Researcher: How does the starting design, a nanobody, sit on this Peptostreptococcaceae glycosyltransferase?

Target: MLLSIVMMVKNEENILEKTLKSLSALRNSIESELIIVDTGSTDNTIRIAKQYTEKVYFHNWNDDFSSMRNISISYAKGEWLLILDADEVLIDYSNIIKFFESGLNKKFNSASVRLKNLYSFDKQLYGYCSV

Starting design: QVQLQESGGGLVQAGGSLRLSCAASGSDYDIIIMGWYRQAPGKLRELVAAIRSDGITNYADSVKGRFTISRDNAKNTVYLQMNSLKAEDTAVYYCNAGWMVRDLEIGYWGQGTQVTVSS

Co-folded model of the target and the binder:
């Protein structure tokens, strides 16, 4: 397992499927797993998530973001982590592919790669041992 | 394979001092930034201090005036002088180095060194 994509979700029924569909090309290009942690959805979020991965886990939100993030990461078996929000629809992920194809993942344990999504946010990849 | 050799952690009394060192090796690319982050149990990893290759420094507010970061570019080594240590400075301290490689910002995190400040 090269890449674990980790996502926490709560009541995201209006955007989640668009985000998960946008991951298909990346997941076809790289040996990956998709881990979704539901933190208390009452809408169709869980049903939508289960259409895209078997790795759907449930943890009620506590008031400790660090604890919830650590729980979500604990399910990951990939050498590298990509943490995405439920509304981060990927438009351009080519820098992720470039990172892995260059072999830099074997020499380094973190990377900041520019991704294009609906909000144009930069994202960081982390080596598993660095979390 | 990149390596970060961290040293200087340990147990110290409040008000005391420690000096952390971190030496980077194993890459032909230019290091653009080095620094120290810390993580206490149950908390997120936070920036402590960083120094860019051009000498520009950045400090967390909680350590300003007490901690000093410096760099030996010839040795690819960063130092963190920690003075007037407080119990709240207790954490695992991680060295981080950043490289620019073919327009990607690539990094390496050390394994961390424990700093414990006793009252």
């Amino acid at each position: 397992m090269l890449l674990s994509i980790v996502m926490m979700v709560k009541n995201e029924e209006n955007i989640l499927e668009k985000t998960l569909k946008s991951l298909s090309a990346l997941r076809n290009s790289i040996e990956s797993e998709l881990i979704i942690v539901d933190t208390g959805s009452t809408d169709n979020t869980i049903r939508i998530a289960k259409q895209y991965t078997e790795k759907v886990y449930f943890h009620n939100w506590n008031d400790d973001f660090s604890s919830m993030r650590n729980i979500s990461i604990s399910y990951a078996k990939g050498e590298w982590l990509l943490i995405l929000d439920a509304d981060e629809v990927l438009i351009d992920y080519s820098n992720i592919i470039k990172f892995f194809e260059s072999g830099l993942n074997k020499k380094f344990n973190s990377a900041s790669v520019r991704l294009k999504n609906l909000y144009s946010f930069d994202k960081q990849l982390y080596g598993y041992c660095s979390v | 394979q990149v390596q970060l050799q961290e040293s200087g952690g340990g147990l110290v009394q409040a008000g005391g001092s420690l000096r952390l060192s971190c030496a980077a090796s194993g890459s032909d690319y230019d290091i653009i930034i080095m620094g120290w982050y810390r993580q206490a149990p149950g908390k997120l990893r936070e920036l402590v201090a960083a120094i860019r290759s051009d000498g520009i420094t950045n400090y967390a507010d909680s350590v300003k005036g007490r901690f000093t970061i410096s760099r030996d570019n010839a040795k690819n080594t960063v130092y963190l002088q920690m003075n007037s240590l407080k119990a709240e400075d207790t954490a695992v301290y991680y060295c981080n180095a950043g490289w620019m490689v073919r327009d990607l910002e690539i990094g390496y995190w050390g394994q961390g060194t424990q700093v414990t400040v006793s009252s």

Modeller: All structures and binding outcomes here are computed predictions, not measurements. Numbering is sequential along each chain, not an antibody scheme. The binder's CDR3 loop runs along a target strand, its E105 and G107 making backbone hydrogen bonds within target N109–S112. Binder V101, L104 and I106 lie against a neighbouring helical patch that includes target F99 and L104, while binder V2, W99 and Y108 meet target F108.

Researcher: Every swap is in the binder, and each step starts from the working design, the best so far. In CDR3, D103 grazes target K98 and E105 pairs with target S112. Should I expect D103→G with E105→F to boost binding?

Modeller: No, expect a decline. No reliable pose emerges to show why, so the starting design stays.

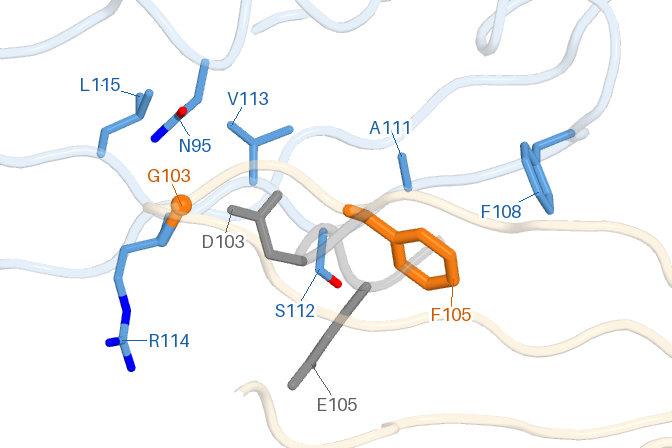
E105→F and D103→G near target N95 and S112, with old side chains gray, new ones orange and target residues blue. The close-ups each come from a single predicted structure, whose polar contacts are dashed; a bond that most other predictions lack is treated as absent in the text.

Researcher: R102, also in CDR3, brushes target S102. Is R102→L with E105→F tolerated without loss of affinity?

Modeller: Yes, predicted affinity even improves, and both enter the working design. L102's backbone hydrogen-bonds to target K98, while F105 keeps the strand pairing and rests against target S112. Hydrophobic side chains may bury better here than charged ones.

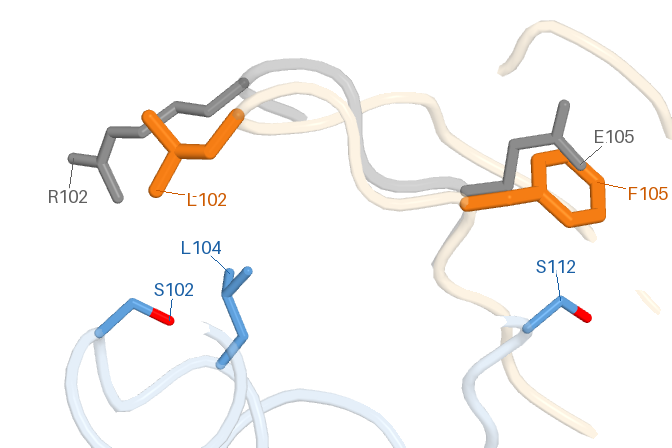
E105→F and R102→L beside target S102, L104 and S112.

Researcher: At CDR3's base, N96 skims target S110, and D103 still grazes target K98. Would N96→Q with D103→L be worth keeping?

Modeller: No, predicted binding falls sharply. The model cannot place the binder confidently, and the old, faint contacts don't explain that.

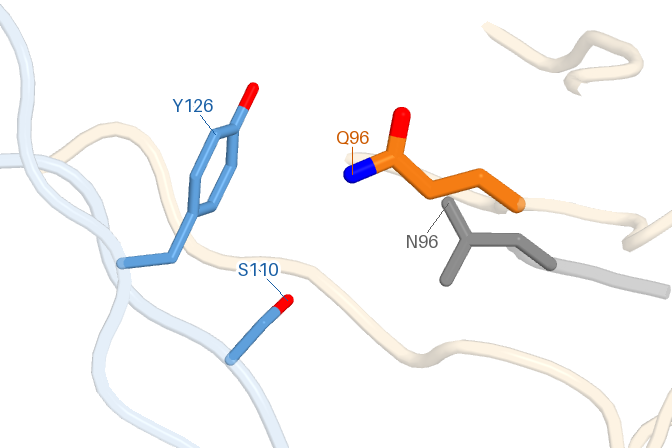
N96→Q near target S110 and Y126.

Researcher: I106 nestles against target F99, L104, F108 and A111; CDR1's I33 and CDR2's D54 have no steady contact. Evaluate I33→Y, D54→N and I106→A: better, worse or equivalent?

Modeller: About equivalent in the prediction, so none is kept. Y33 and N54 stay clear of the target. A106 retains only target F108, which binder V101 now also reaches, perhaps compensating.

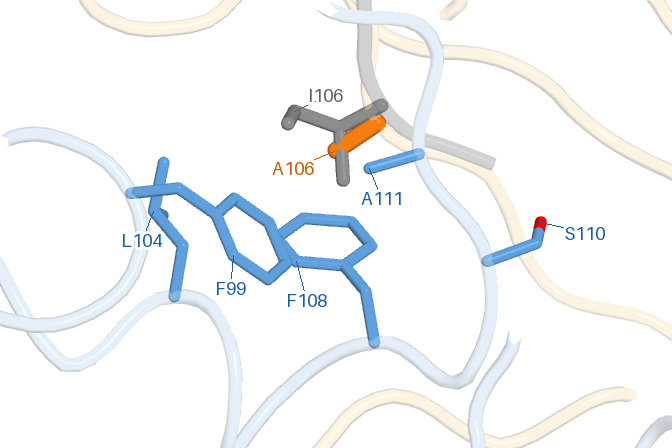
I106→A among target F99, L104, F108 and A111.

Researcher: V101 touches target L104, L102 bonds to target K98, and I106 occupies that hydrophobic patch. Any penalty from V101→I, L102→N and I106→Q?

Modeller: Yes, a heavy predicted penalty, with no dependable pose. Polar amides may be costly to bury there, though no single swap can be blamed.

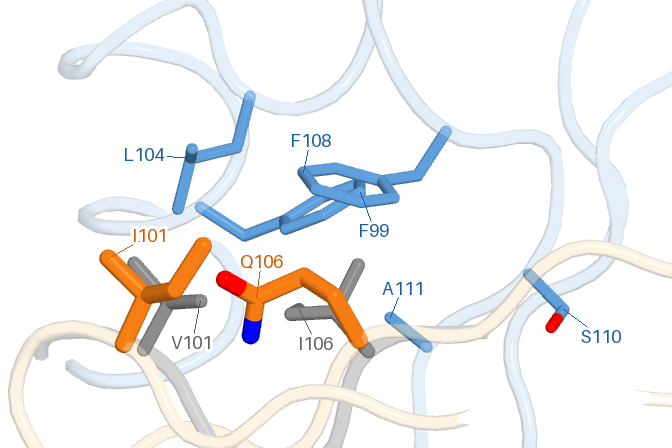
I106→Q and V101→I near target F99, L104 and F108.

Researcher: G107 hydrogen-bonds to target N109 and S110, and Y108 leans on target F108 and N109. Should I expect a boost from G107→I with Y108→R?

Modeller: No, expect a steep decline. The pose becomes uncertain. A branched side chain may crowd the strand pairing, and arginine brings charge near the target's lysines.

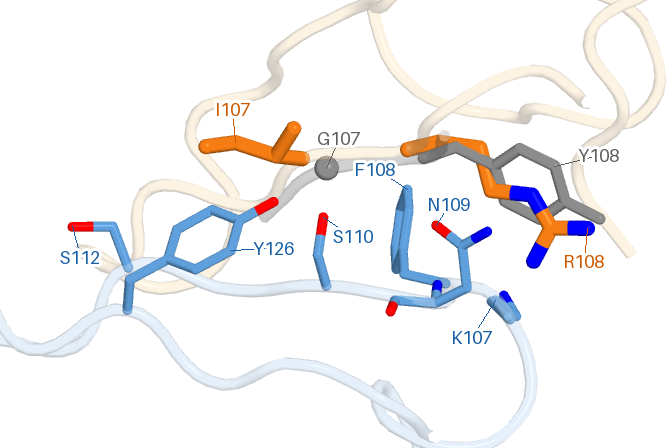
G107→I and Y108→R along target K107–S110.

Researcher: CDR1's G26 and CDR3's G98 lack steady contacts, while I106 sits in its patch. Are G26→R, G98→V and I106→A tolerated?

Modeller: Yes, modelled affinity improves, and all three are kept. A106 touches only target F108. Binder V2, V101 and L102 gain packing on target K107, F108 and K98 respectively, while L102's hydrogen bond, binder L104's contact with K98 and framework L44's with target S66 disappear. R26 and V98 make no steady contact, but since alanine came with no gain earlier, they may help indirectly by shaping the loops.

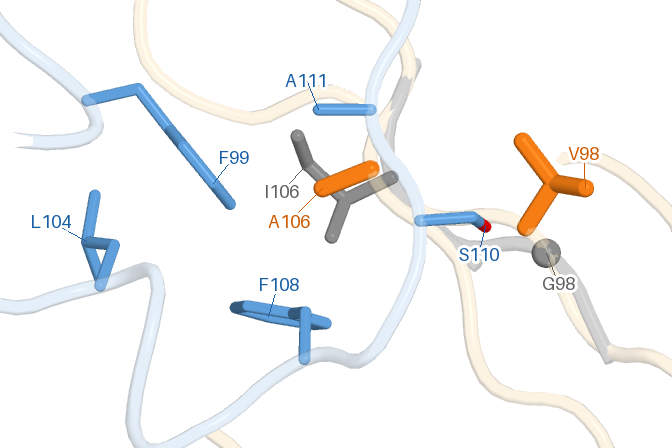
I106→A and G98→V near target F99, L104 and F108.

Researcher: F105 now rests on target S112 and Y126, and G107 keeps its strand bonds. Would F105→L with G107→N be worth adopting?

Modeller: No, predicted binding drops greatly, leaving no trustworthy pose. Losing the ring, crowding the glycine site, or both could be responsible.

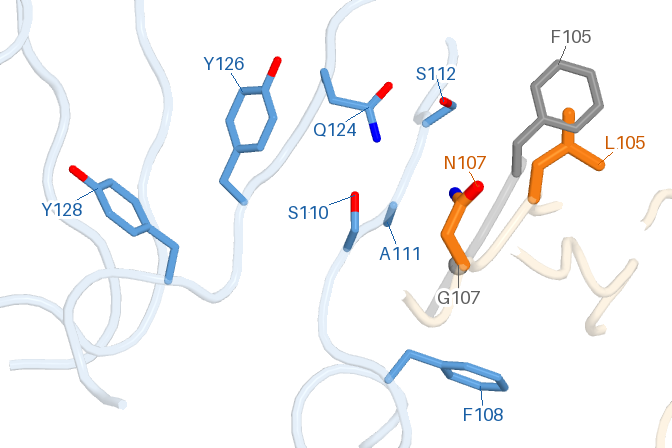
G107→N and F105→L near target S110, S112 and Y126.

Researcher: CDR1's Y29 lightly touches target L104 and F108, and F105 covers target S112 and Y126. How do Y29→H and F105→V compare?

Modeller: A worse binder, by prediction. H29 only grazes target K107 and F108. V105 preserves the backbone bonds but loses the packing, which suggests the ring contributes beyond strand pairing.

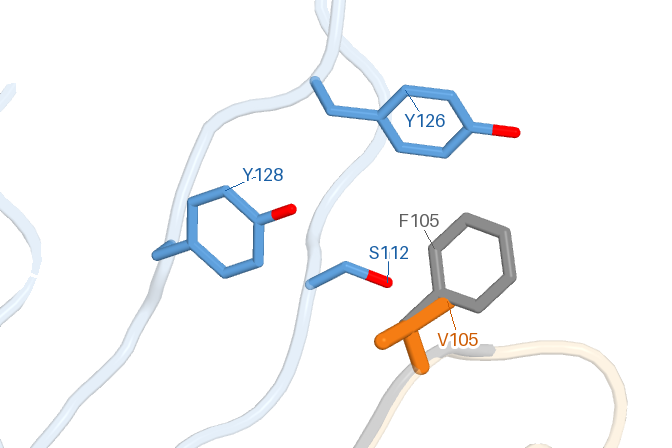
F105→V beside target S112, Y126 and Y128.

Researcher: L102 lies against target K98 and L104, D103 skims target N95 and R114, and F105 is as before. Any penalty from L102→R, D103→E and F105→Y?

Modeller: Yes, a large one is predicted, and the binder has no clear placement. Arginine beside target K98 may be unfavourable, though the longer acid or added hydroxyl could also matter.

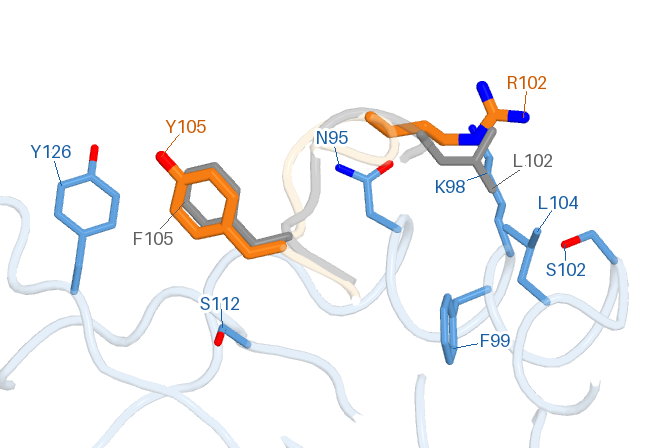
F105→Y and L102→R near target K98, L104 and Y126.

Researcher: Binder L104 contacts target N95, I96 and F99; Y108 contacts target F108 and N109. Should L104→P with Y108→I boost binding?

Modeller: No, expect a severe decline, with no convincing pose. Proline may distort the backbone entering the paired strand, and isoleucine lacks tyrosine's flat face.

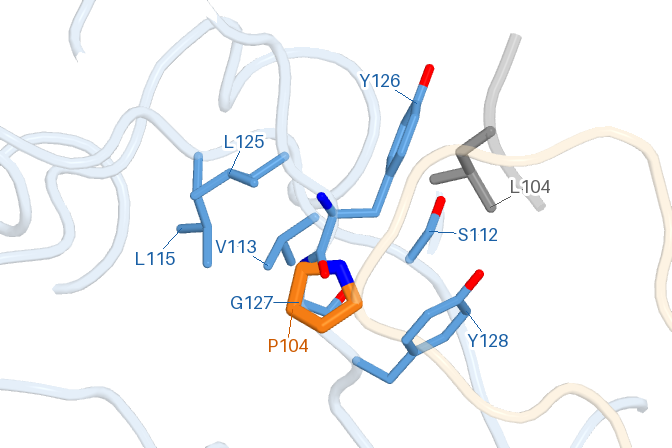
L104→P overlaid on the working design's pose, with target S112, V113 and Y126.

Researcher: CDR3's M100 has no steady contact, and D103 just reaches target N95 and R114. Is M100→I with D103→G tolerated?

Modeller: Yes, computed affinity rises, and both join the working design. I100 stays off the target, while G103's backbone hydrogen-bonds to target N95. Glycine may let the loop turn closer. It also appeared in the unfavourable first step, so any benefit seems to depend on its neighbours.

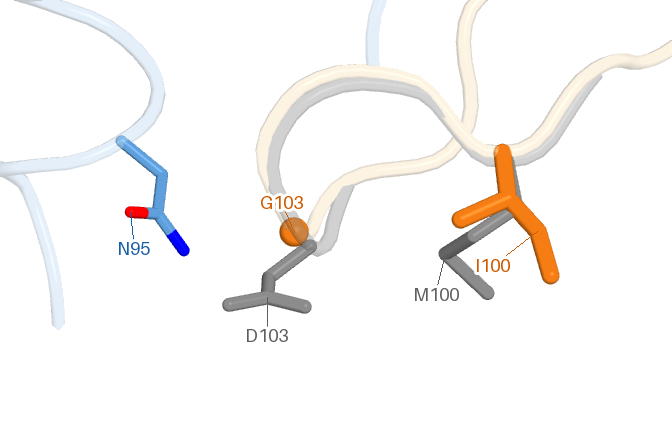
D103→G and M100→I with target N95.

Researcher: F105, G107 and Y108 line the target from S112 back to F108. Would F105→R, G107→F and Y108→H be worth keeping?

Modeller: No, predicted binding declines drastically, and no pose is credible. Changing all three probably disrupts the fit along the strand.

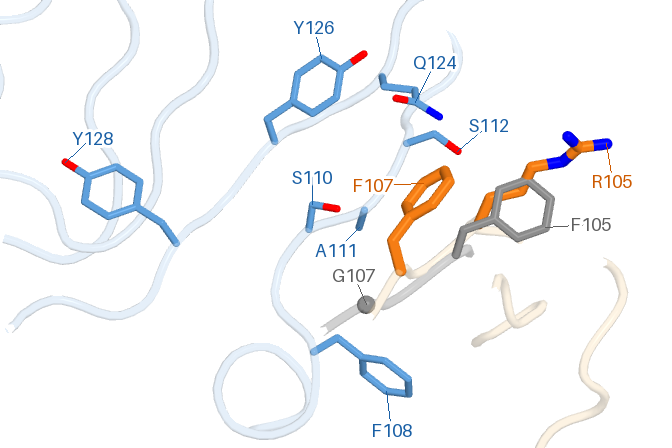
G107→F and F105→R near target S110, S112 and Y126.

Researcher: Y29 now packs against target L104, while CDR2's N58 has no steady contact. Evaluate Y29→F with N58→K.

Modeller: A much worse binder in the model. Neither new residue holds a contact. Tyrosine's hydroxyl may help position CDR1, but one lost contact hardly explains so large a drop.

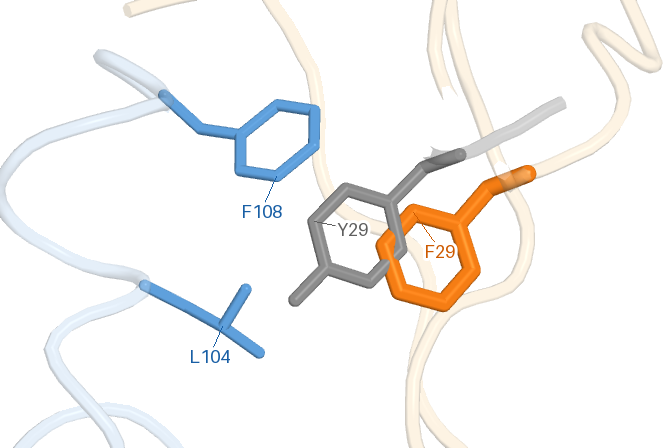
Y29→F near target L104 and F108.

Researcher: L102 touches target K98 and L104, and Y108 touches target F108 and N109. Any penalty from L102→I with Y108→F?

Modeller: Yes, a big predicted penalty. The new phenylalanine keeps both partners, but I102 loses its own. Also gone are G103's bond to target N95, one of F105's to target S112, and binder L104's packing on target I96. The loop appears to loosen, and either swap could be the cause.

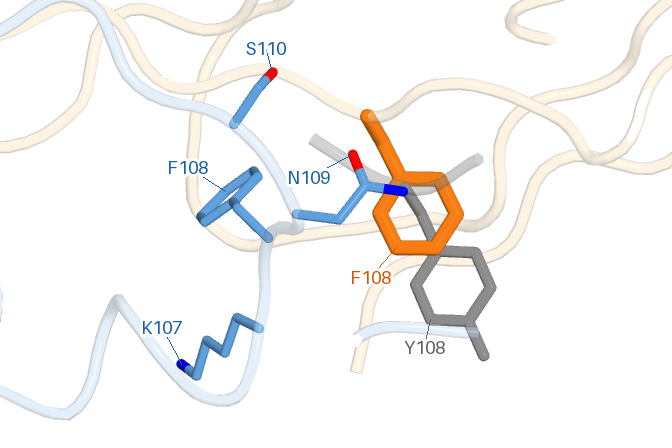
Y108→F beside target K107, F108 and N109.

Researcher: A106 and Y108 both touch target F108. Should I expect a boost from A106→L with Y108→L?

Modeller: No, expect a major decline, without a settled pose. Isoleucine fitted at 106 earlier, so bulk alone is a doubtful explanation; losing the tyrosine may matter more.

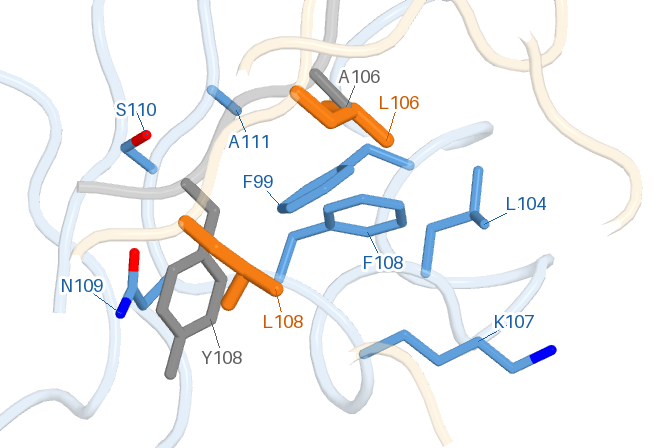
A106→L and Y108→L around target F99, F108 and N109.

Researcher: Binder L102 and L104 cover the target's helical patch, and Y108 meets target F108 and N109. Are L102→I, L104→I and Y108→M tolerated?

Modeller: No, predicted affinity is lost. M108 keeps tyrosine's partners, I102 adds target F99, and binder Q1 reaches target K107. However, I104 misses target I96, and G103's bond to target N95 disappears. Branching near the backbone may suit this turn poorly.

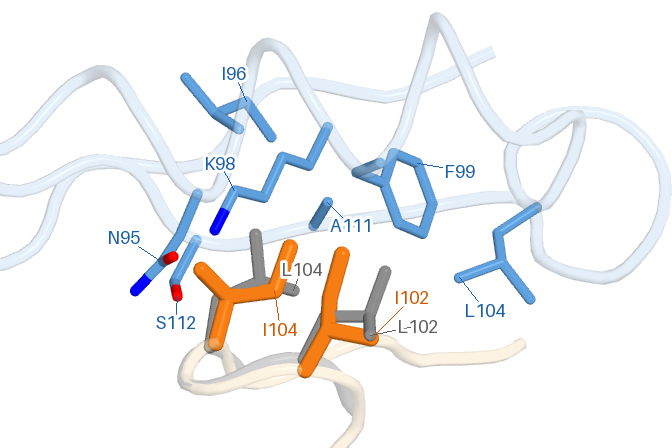
L104→I and L102→I against target N95, I96, K98 and F99.

Researcher: F105 bonds to target S112 and packs on target Y126; G107 bonds to target N109 and S110. Would F105→H with G107→E be worth adopting?

Modeller: No, predicted binding declines steeply, and the pose is unresolved. Histidine is more polar than phenylalanine, and glutamate may force a charge into a tight space.

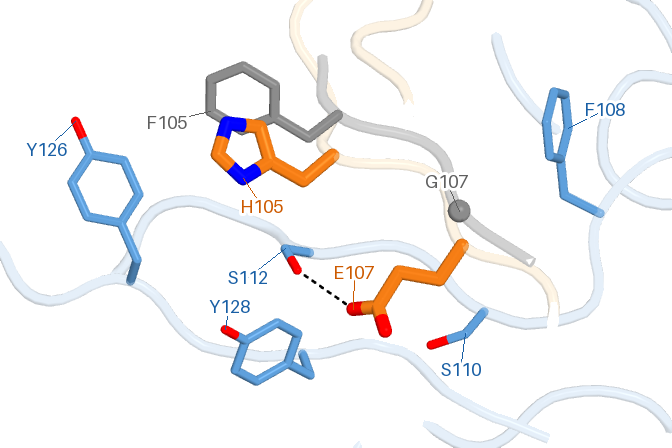
G107→E and F105→H near target S110, S112 and Y126.

Researcher: Which design comes out best?

Modeller: The working design carrying G26→R, G98→V, M100→I, R102→L, D103→G, E105→F and I106→A. It is predicted to bind far better than the start, with moderate confidence in the interface.

Final design: QVQLQESGGGLVQAGGSLRLSCAASRSDYDIIIMGWYRQAPGKLRELVAAIRSDGITNYADSVKGRFTISRDNAKNTVYLQMNSLKAEDTAVYYCNAVWIVLGLFAGYWGQGTQVTVSS

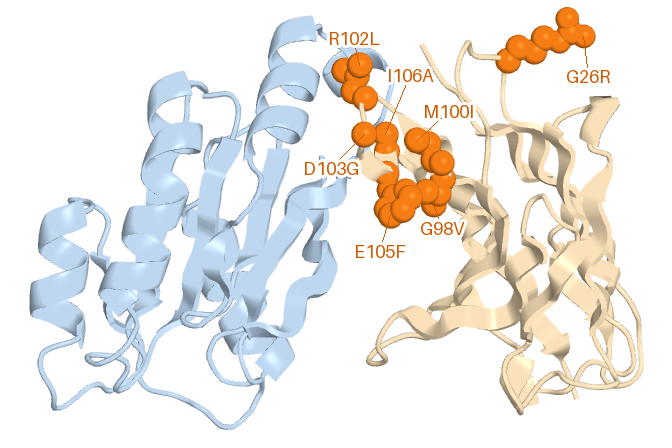
The final complex, with the target pale blue, the binder pale orange and side chains that differ from the start as orange spheres.

Researcher: What does this target want from a binder?

Modeller: The predictions favor a CDR3 that pairs its backbone with target N109–S112, through binder positions 105, 107 and 109, and covers the adjacent patch with hydrophobic side chains. That means phenylalanine at 105 against target Y126, glycine at 107, and leucines at 102 and 104 against the helix, with glycine between them reaching target N95. Target F108 is surrounded by binder V2, W99, V101, A106 and Y108, with alanine sufficient at 106. Binder Y29 adds contact with target L104.

The predictions disfavor any side chain at 107, replacing F105 or either tyrosine, polar or charged residues at 102, and isoleucine or proline in place of the two leucines. Since swaps always came in groups, these preferences are inferences rather than isolated effects.